# Designing a minibinder against a MarR-type protein

A lysine at the end of one target helix stood out in this site, with the binder's first and third helices converging on it. The target was an HTH MarR-type domain-containing protein from Acetobacteraceae, and the binder had 68 residues. All structures and effects here were computed, and none was confirmed by experiment.

Target sequence: MRRGKTWRQAHPGDPAFSPETSPFFHLSRLVGLYHLRMDAHLKPIGMDVPRWRVLNILHEYEFATISRIADLAVIRVSTMTKLIYRMESEDLVRTCVSQTDGRVTEVRLTEKGRAALSQVRAKAGHIFERAFGDASDEEIQAFMAMTRRIYDNIY

Starting binder: MKSLFKEVIDYAMYQIEELKEDGHDDEILQEYEEQFKELAKNYNKNILSEFKAIQLYYNFTWYYAEVR

Structure prediction before any mutation:
């Protein structure tokens, strides 16, 4: 396969490589901006992106161990543990000790946690519409396919 | 138009001030505050400065979510 100028300059080994030619740097900027905007929009309802990630994971998996939630959120277990107990004090989640391993803590959504997730999703919908409101189905599909392919290539 | 660097720093400092007003002023918060101030002081309007601020904010937001 022949490589064009865009591909070559995106390669870290190229003399013209810079953060501005790097796809990964641009993705980091995009995710950073999204995180900042979501935190600001979630603050009035007492939520934030960390809480939203936990709520989403528990909704998808019904329940999960703290270590599993930390793995899925790509955060250290010690950091996740502190947030989970804070969220339990807010009645967003409930913890219990695993019957198969006494050192393992299982986490579930409460009814309040499910209601909070619904509010968060409404806020997230507004930002999604701003970000993708002019994107076609084909454009979104191509974007998701490219990011999934890159992920699989370097996993 | 504001830069993403400035927006990140400003929002982080707003959250830090909020925590202080609520009585949360431990060594971890003080370390985050010093780091954000150092980034702002040494800002050079390049994309690397912005990346550093985004990364620091990511770490800070997990701490903020825990203690608020």
């Amino acid at each position: 396969m022949r490589r064009g100028k865009t591909w070559r300059q995106a390669h870290p080994g190229d003399p013209a490589f810079s953060p501005e030619t790097s796809p990964f740097f641009h993705l980091s900027r995009l995710v950073g901006l999204y995180h900042l905007r979501m935190d600001a929009h979630l603050k009035p309802i007492g939520m934030d992106v960390p809480r939203w990630r936990v709520l989403n994971i528990l909704h998808e998996y019904e329940f999960a161990t703290i270590s599993r939630i930390a793995d899925l959120a790509v955060i250290r277990v010690s950091t996740m543990t502190k947030l989970i107990y804070r969220m339990e004090s807010e009645d967003l989640v409930r913890t219990c000790v695993s019957q198969t391993d006494g050192r393992v803590t299982e986490v579930r959504l409460t009814e309040k946690g499910r209601a909070a997730l619904s509010q968060v999703r409404a806020k997230a919908g507004h930002i999604f519409e701003r970000a993708f409101g002019d994107a076609s189905d084909e454009e979104i599909q191509a974007f998701m396919a490219m990011t999934r392919r890159i992920y699989d290539n370097i996993y | 138009m504001k830069s993403l660097f400035k927006e990140v720093i400003d929002y982080a400092m707003y959250q830090i001030e909020e925590l202080k007003e609520d009585g949360h002023d431990d060594e971890i918060l003080q370390e985050y505050e010093e780091q954000f101030k150092e980034l702002a002081k040494n800002y050079n309007k390049n994309i690397l400065s912005e990346f550093k601020a985004i990364q620091l904010y990511y770490n800070f937001t997990w701490y903020y979510a825990e203690v608020r």

That lysine was K43. Along the same target helix lay R29, G32, H35, L36, R37 and D39, while P50, I75, T79, M80 and L83 surrounded the binder's W62. Below, mutated residues are always the binder's, and the partners they touch are the target's. Each mutant was built on the running best and compared with it.

## The target's long helix

The first mutant combined E7→M, E50→D and I54→Q. E7 and E50 had formed salt bridges with R37 and R29, and I54 had rested on G32. The modelled interaction got much weaker. D50 kept its bridge and Q54 hydrogen-bonded to the S28 backbone, but M7 only grazed the target. Losing the R37 pairing may have contributed.

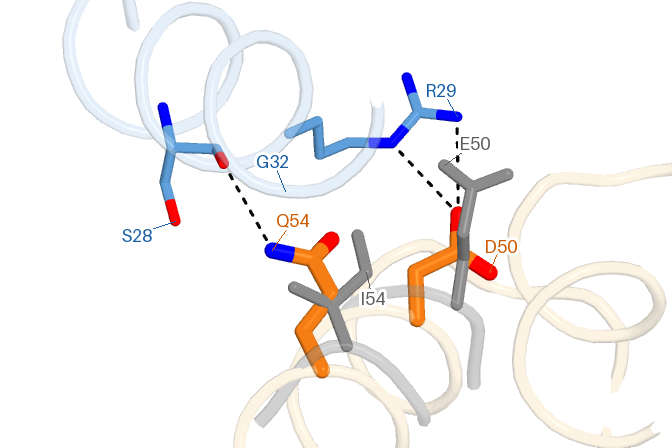
I54→Q and E50→D near target S28, R29 and G32, with old side chains gray, new ones orange and target residues blue. Throughout, dashed lines are the polar contacts of just the one model drawn; the text follows the consensus of the predictions, so the two can differ.

Next came E7→R, I54→L and Y58→F, at the R37 bridge, the G32 contact and a tyrosine that lay against H35 and hydrogen-bonded to R53. This mutant underperformed in silico. L54 and F58 kept their packing, but the hydrogen bond went, and R7 put a positive charge beside R37, a likely source of repulsion.

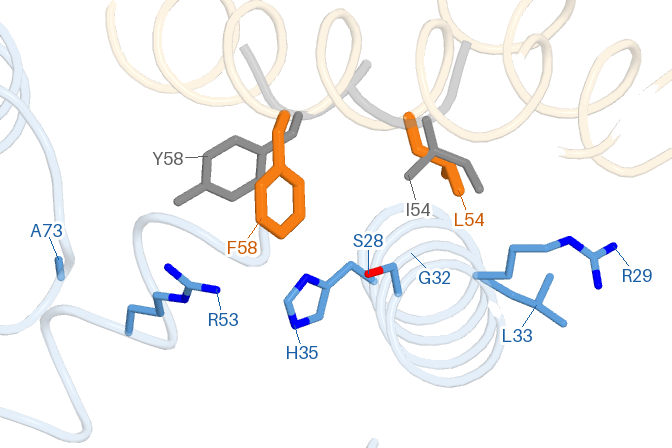
Y58→F and I54→L near target G32, H35 and R53.

## The binder's C-terminal end and its other anchors

Y14→V, E50→Y, A65→V and R68→Q replaced residues touching K43, R29, P50 and D48, respectively. The calculation strongly disfavored them. No reliable pose emerged to inspect, though giving up the salt bridges to both R29 and D48 was plausibly costly.

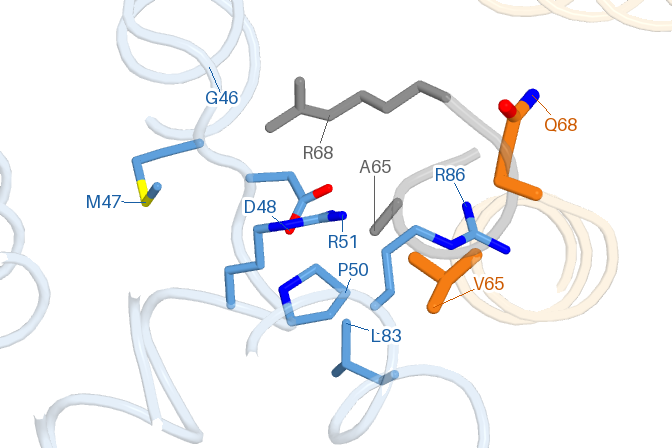
A65→V and R68→Q near target D48, P50, R51 and R86.

E7→V, V8→Y, Y58→W and R68→Y altered the R37 bridge, a faint L36 contact, the H35 and R53 contacts, and the D48 bridge. Predicted binding was far weaker. With the binder's placement uncertain, lost charge pairs and added bulk could only be suspected.

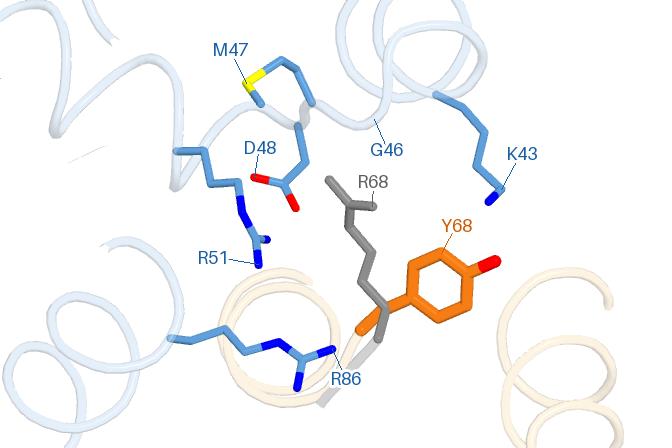
R68→Y near target G46, D48, R51 and R86.

## Packing around L36, F25 and P50

In V8→L, I47→F and Y58→S, the valine had hardly reached L36, the isoleucine had lain against P19, F25 and R29, and the tyrosine had engaged H35 and R53. This mutant was predicted to bind more tightly and became the running best. L8 now packed against L36, F47 covered the same patch as before, and S58 made no steady contact. Fuller hydrophobic packing may explain the gain, and the R53 hydrogen bond was evidently dispensable here.

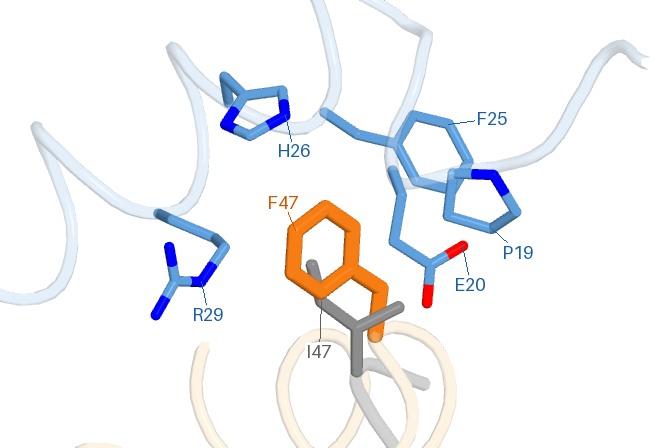
I47→F near target P19, F25 and R29.

Y11→V, T61→D, A65→F and V67→Q followed. Y11 had covered L36 and A40, A65 had sat against P50, and T61 and V67 had only brushed the target. The set was expected to hurt badly, and gave no dependable pose. An aspartate near D39 and a large ring against P50 were both plausible liabilities.

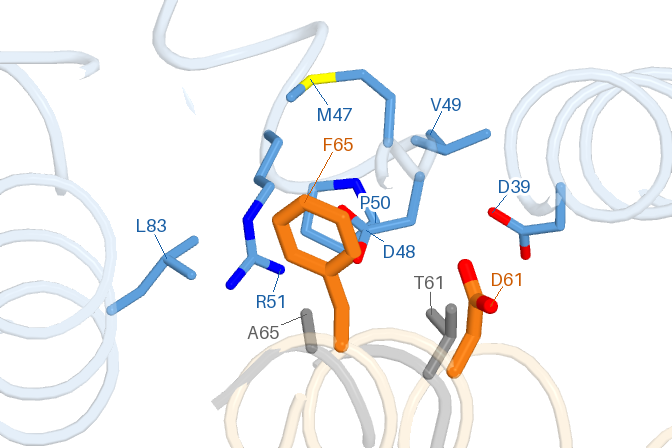
A65→F and T61→D near target D39 and P50, with the mutant laid onto the earlier design's pose.

L4→V, E7→W, L8→I and E18→Q reworked the first helix, where the leucines touched L33 and L36 and the glutamates paired with R37 and K43. The modelled interaction weakened sharply. V4 and I8 kept their partners and W7 lay on L36 and A40, but both salt bridges vanished. The new packing apparently could not replace them.

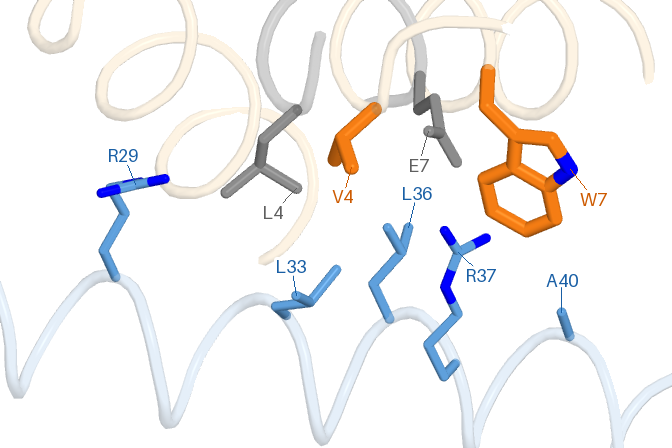
L4→V and E7→W near target L33, L36, R37 and A40.

## The third helix and its neighbors

N46→D, F51→M, T61→S and E66→I changed a loop residue with no steady partner, a ring on S28, a threonine grazing D39 and P50, and a glutamate lying against K82. The mutant outperformed in silico, and all four mutations joined the running best. D46 stayed out of contact, M51 reached R29 as well as S28, S61 hydrogen-bonded to H35, and I66 packed on K82 and L83. Isoleucine plausibly suited the leucine and the lysine's hydrocarbon stem, although no mutation could be credited alone.

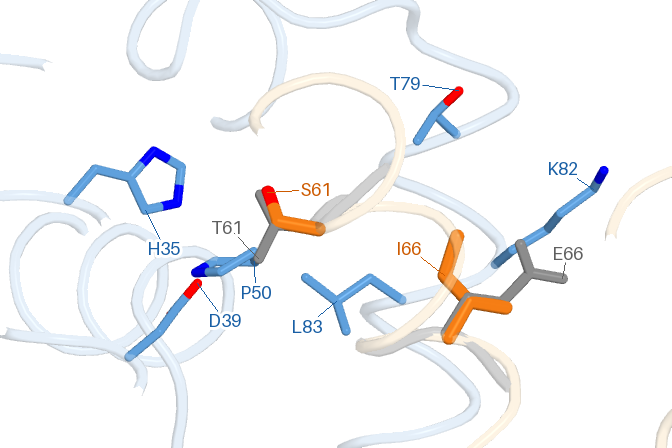
E66→I and T61→S near target H35, K82 and L83.

L4→E, Y11→F, S61→G and A65→D touched the contacts with L33, L36 and A40, H35, and P50. They were heavily disfavored by the calculation, which found no convincing pose. Charges at two hydrophobic contacts may have been responsible, and glycine also tends to destabilize helices.

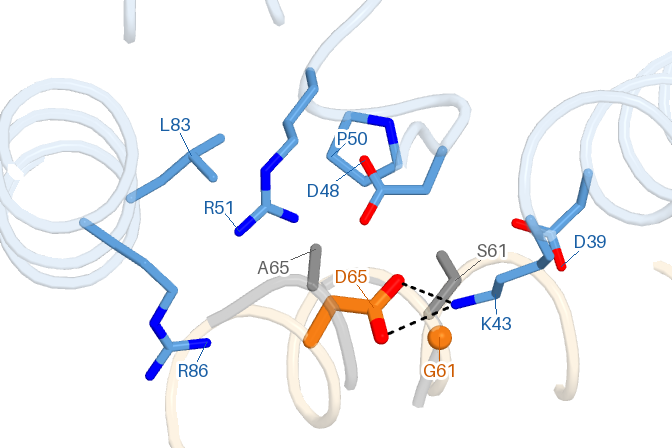
A65→D and S61→G near target D39, D48 and P50.

Y11→F returned with Y14→E and K52→F. The tyrosines had packed on L36 and A40 and on K43, while K52 had no steady partner. Much weaker binding was predicted. F11 spread onto D39 and K43, but E14 formed no bridge to K43, F52 stayed unengaged, and the binder's S61 lost its bond to H35. Position 14 may have needed a ring to reach the lysine.

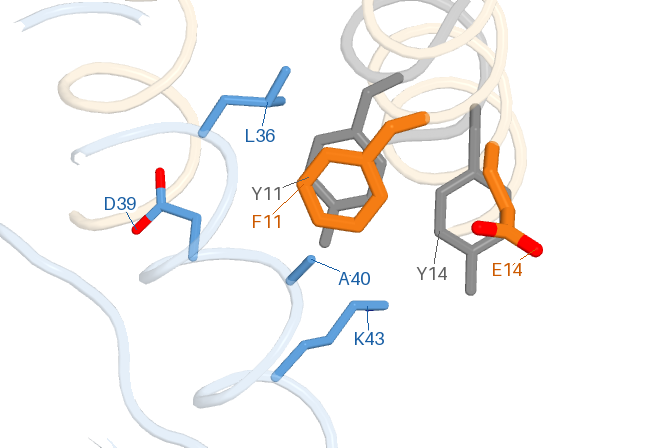
Y11→F and Y14→E near target L36, A40 and K43.

## Around L83 and the D48 loop

L4→S, E50→F, W62→Y and I66→V changed the L33 contact, the R29 bridge, the tryptophan in its pocket, and the packing on K82 and L83. This mutant underperformed by a wide margin in silico. Y62 hydrogen-bonded to R53 but no longer reached M80 or L83, suggesting a less well filled pocket. S4 scarcely met L33, F50 could not pair with R29, and V66 kept its partners.

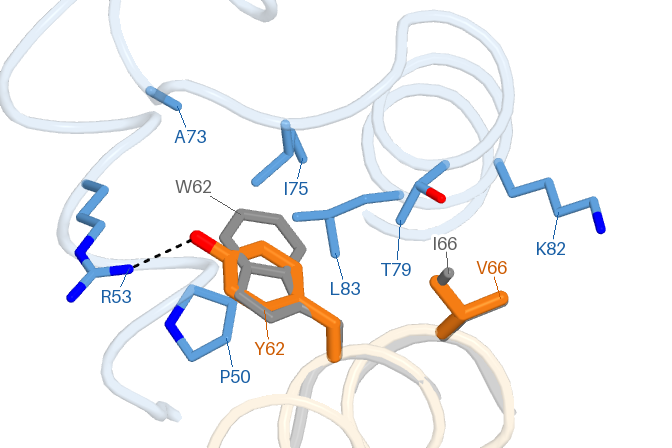
W62→Y and I66→V near target P50, R53, I75 and L83.

L8→I, A65→M, I66→A and R68→Q replaced residues on L36, P50, K82 and L83, and the G46–D48 loop. They were expected to hurt greatly. Once again, enlarging position 65 coincided with an unresolved pose, hinting at little room beside P50, though the other mutations clouded that reading.

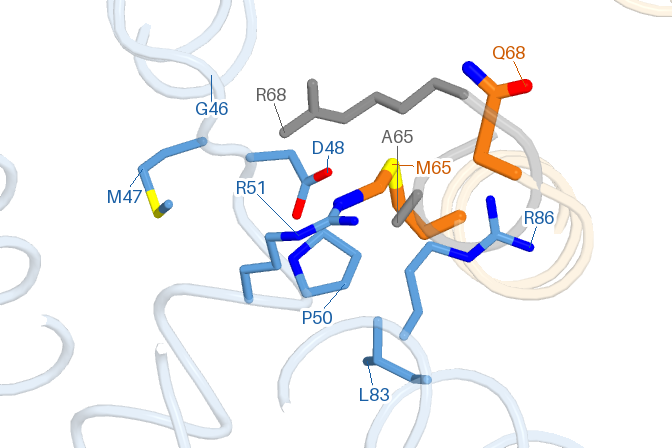
A65→M and R68→Q near target G46, D48 and P50.

E7→D and E50→D shortened the acids paired with R37 and R29, while I66→L and R68→W altered the L83 packing and the D48 bridge. The modelled interaction became far weaker. Both aspartates kept their bridges and L66 its partners. W68 lay on K43 and G46, without the D48 bridge or the G46 hydrogen bond, perhaps the main loss.

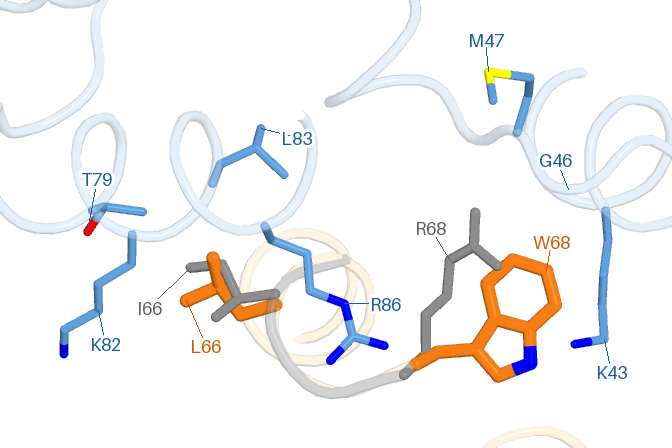
R68→W and I66→L near target K43, G46, K82 and L83.

## The K43 flank and the R29 patch

L4→T, Y11→R, E18→R and I66→W changed residues on L33, L36 and A40, K43, and K82 and L83. The calculation disfavored this mutant strongly. T4 and W66 held their contacts, but R11 lost A40, R18 found no partner, and the binder's Y14 and Y64 both let go of K43. Added positive charge probably suited this basic flank poorly.

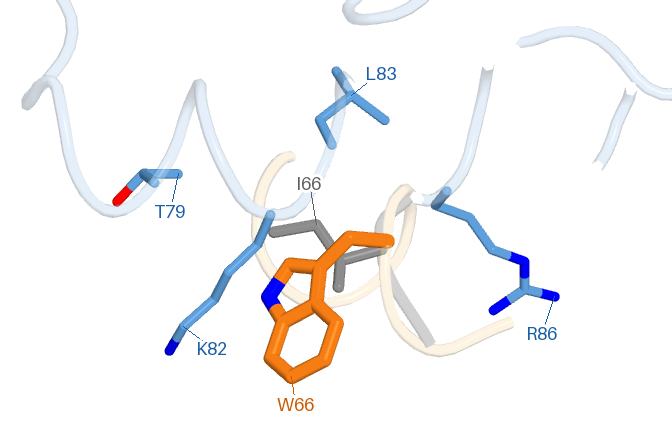
I66→W near target T79, K82, L83 and R86.

Y11→G, F47→Y and S58→G replaced the ring on L36 and A40, the ring on P19, E20, F25 and R29, and a serine brushing H35. Predicted binding weakened. G11 made no steady contact, G58 still grazed H35, and Y47 gained a hydrogen bond to E20 but left F25. Lost packing and two helix glycines were likely costs.

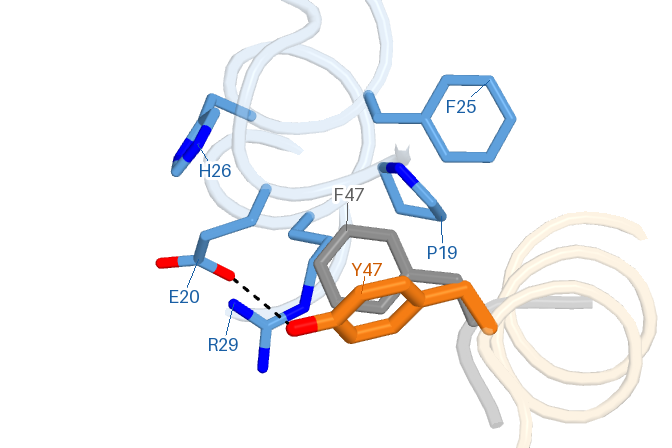
F47→Y near target P19, E20, F25 and R29.

E18→T, E50→R, Y64→F and I66→Y came at the K43 and R29 salt bridges, a hydrogen bond to K43, and the K82 and L83 contact. The mutant underperformed in silico. Y66 added T79, but T18 and F64 lost K43, and R50 lost R29. Those missing polar contacts probably outweighed the extra packing.

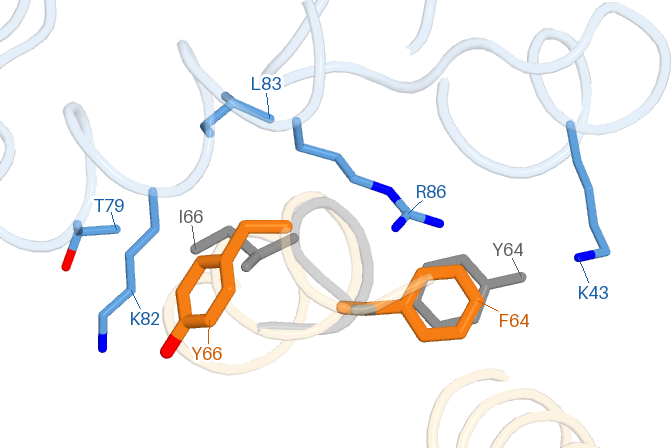
I66→Y and Y64→F near target K43, T79, K82 and L83.

E50→I, I66→V and R68→Y swapped the partners of R29, L83 and D48. The combination was expected to hurt. V66 kept its packing, I50 made no steady contact, and Y68 retained only a backbone bond to R86. The binder's F47 and M51 also left R29, suggesting that E50 had helped position that arginine.

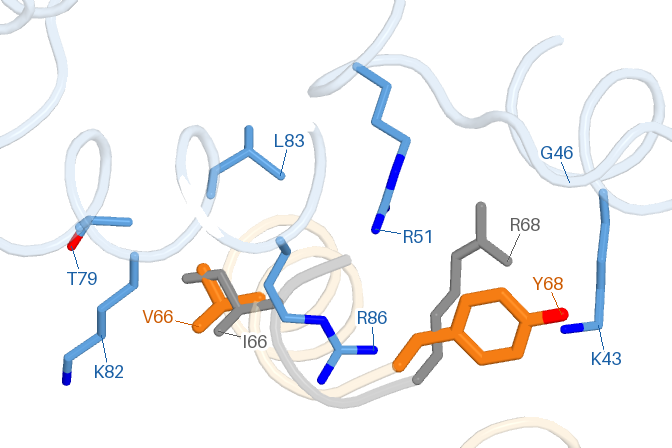
R68→Y and I66→V near target G46, K82, L83 and R86.

M51→W, I54→L and S58→P changed residues on S28 and R29, on G32, and at the edge of H35. The modelled interaction got weaker. W51 only skimmed F25, L54 shifted from G32 to S28 and R29, and P58 still brushed H35. A mid-helix proline may have distorted the binder, but its effect was not isolated.

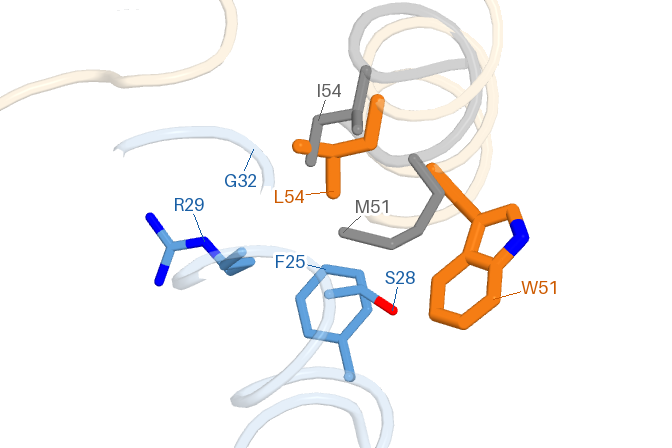
I54→L and M51→W near target F25, S28, R29 and G32.

## What the target wants from a binder

The best design carried V8→L, N46→D, I47→F, F51→M, Y58→S, T61→S and E66→I. It far outperformed the start in silico, with a confidently predicted interface.

Final binder: MKSLFKELIDYAMYQIEELKEDGHDDEILQEYEEQFKELAKNYNKDFLSEMKAIQLYSNFSWYYAIVR

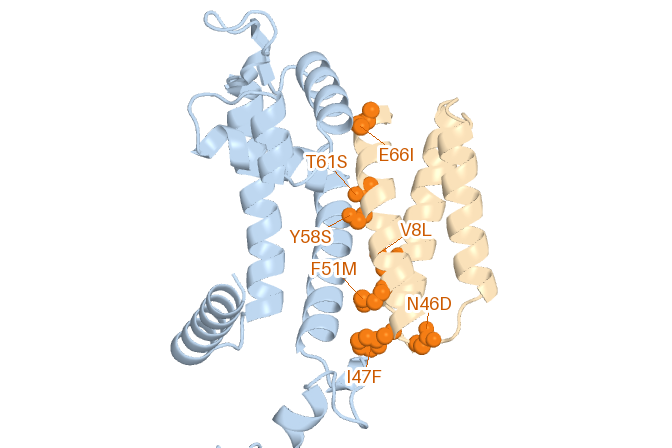
The final complex, with the target pale blue, the binder pale orange and side chains that differ from the start as orange spheres.

Because mutations always came in groups, preferences at single positions remain inferences. The predictions favored hydrophobic packing along the binder: L4 on L33, L8 and Y11 on L36, F47 on the P19 and F25 patch, M51 on S28 and R29, and I54 on G32. Toward the C-terminus, they favored W62 in its pocket, a small A65 against P50, and I66 on K82 and L83.

They also favored matched charges, with the binder's E7, E18 and E50 facing R37, K43 and R29, and its R68 facing D48. The binder's Y14 and Y64 supported the K43 contact, Y57 and S61 hydrogen-bonded to D39 and H35, and serine sufficed at 58.

The calculation disfavored mutants that put positive charge opposite the target's basic residues, traded salt bridges for bulky rings, enlarged position 65, or placed glycine or proline within the helices.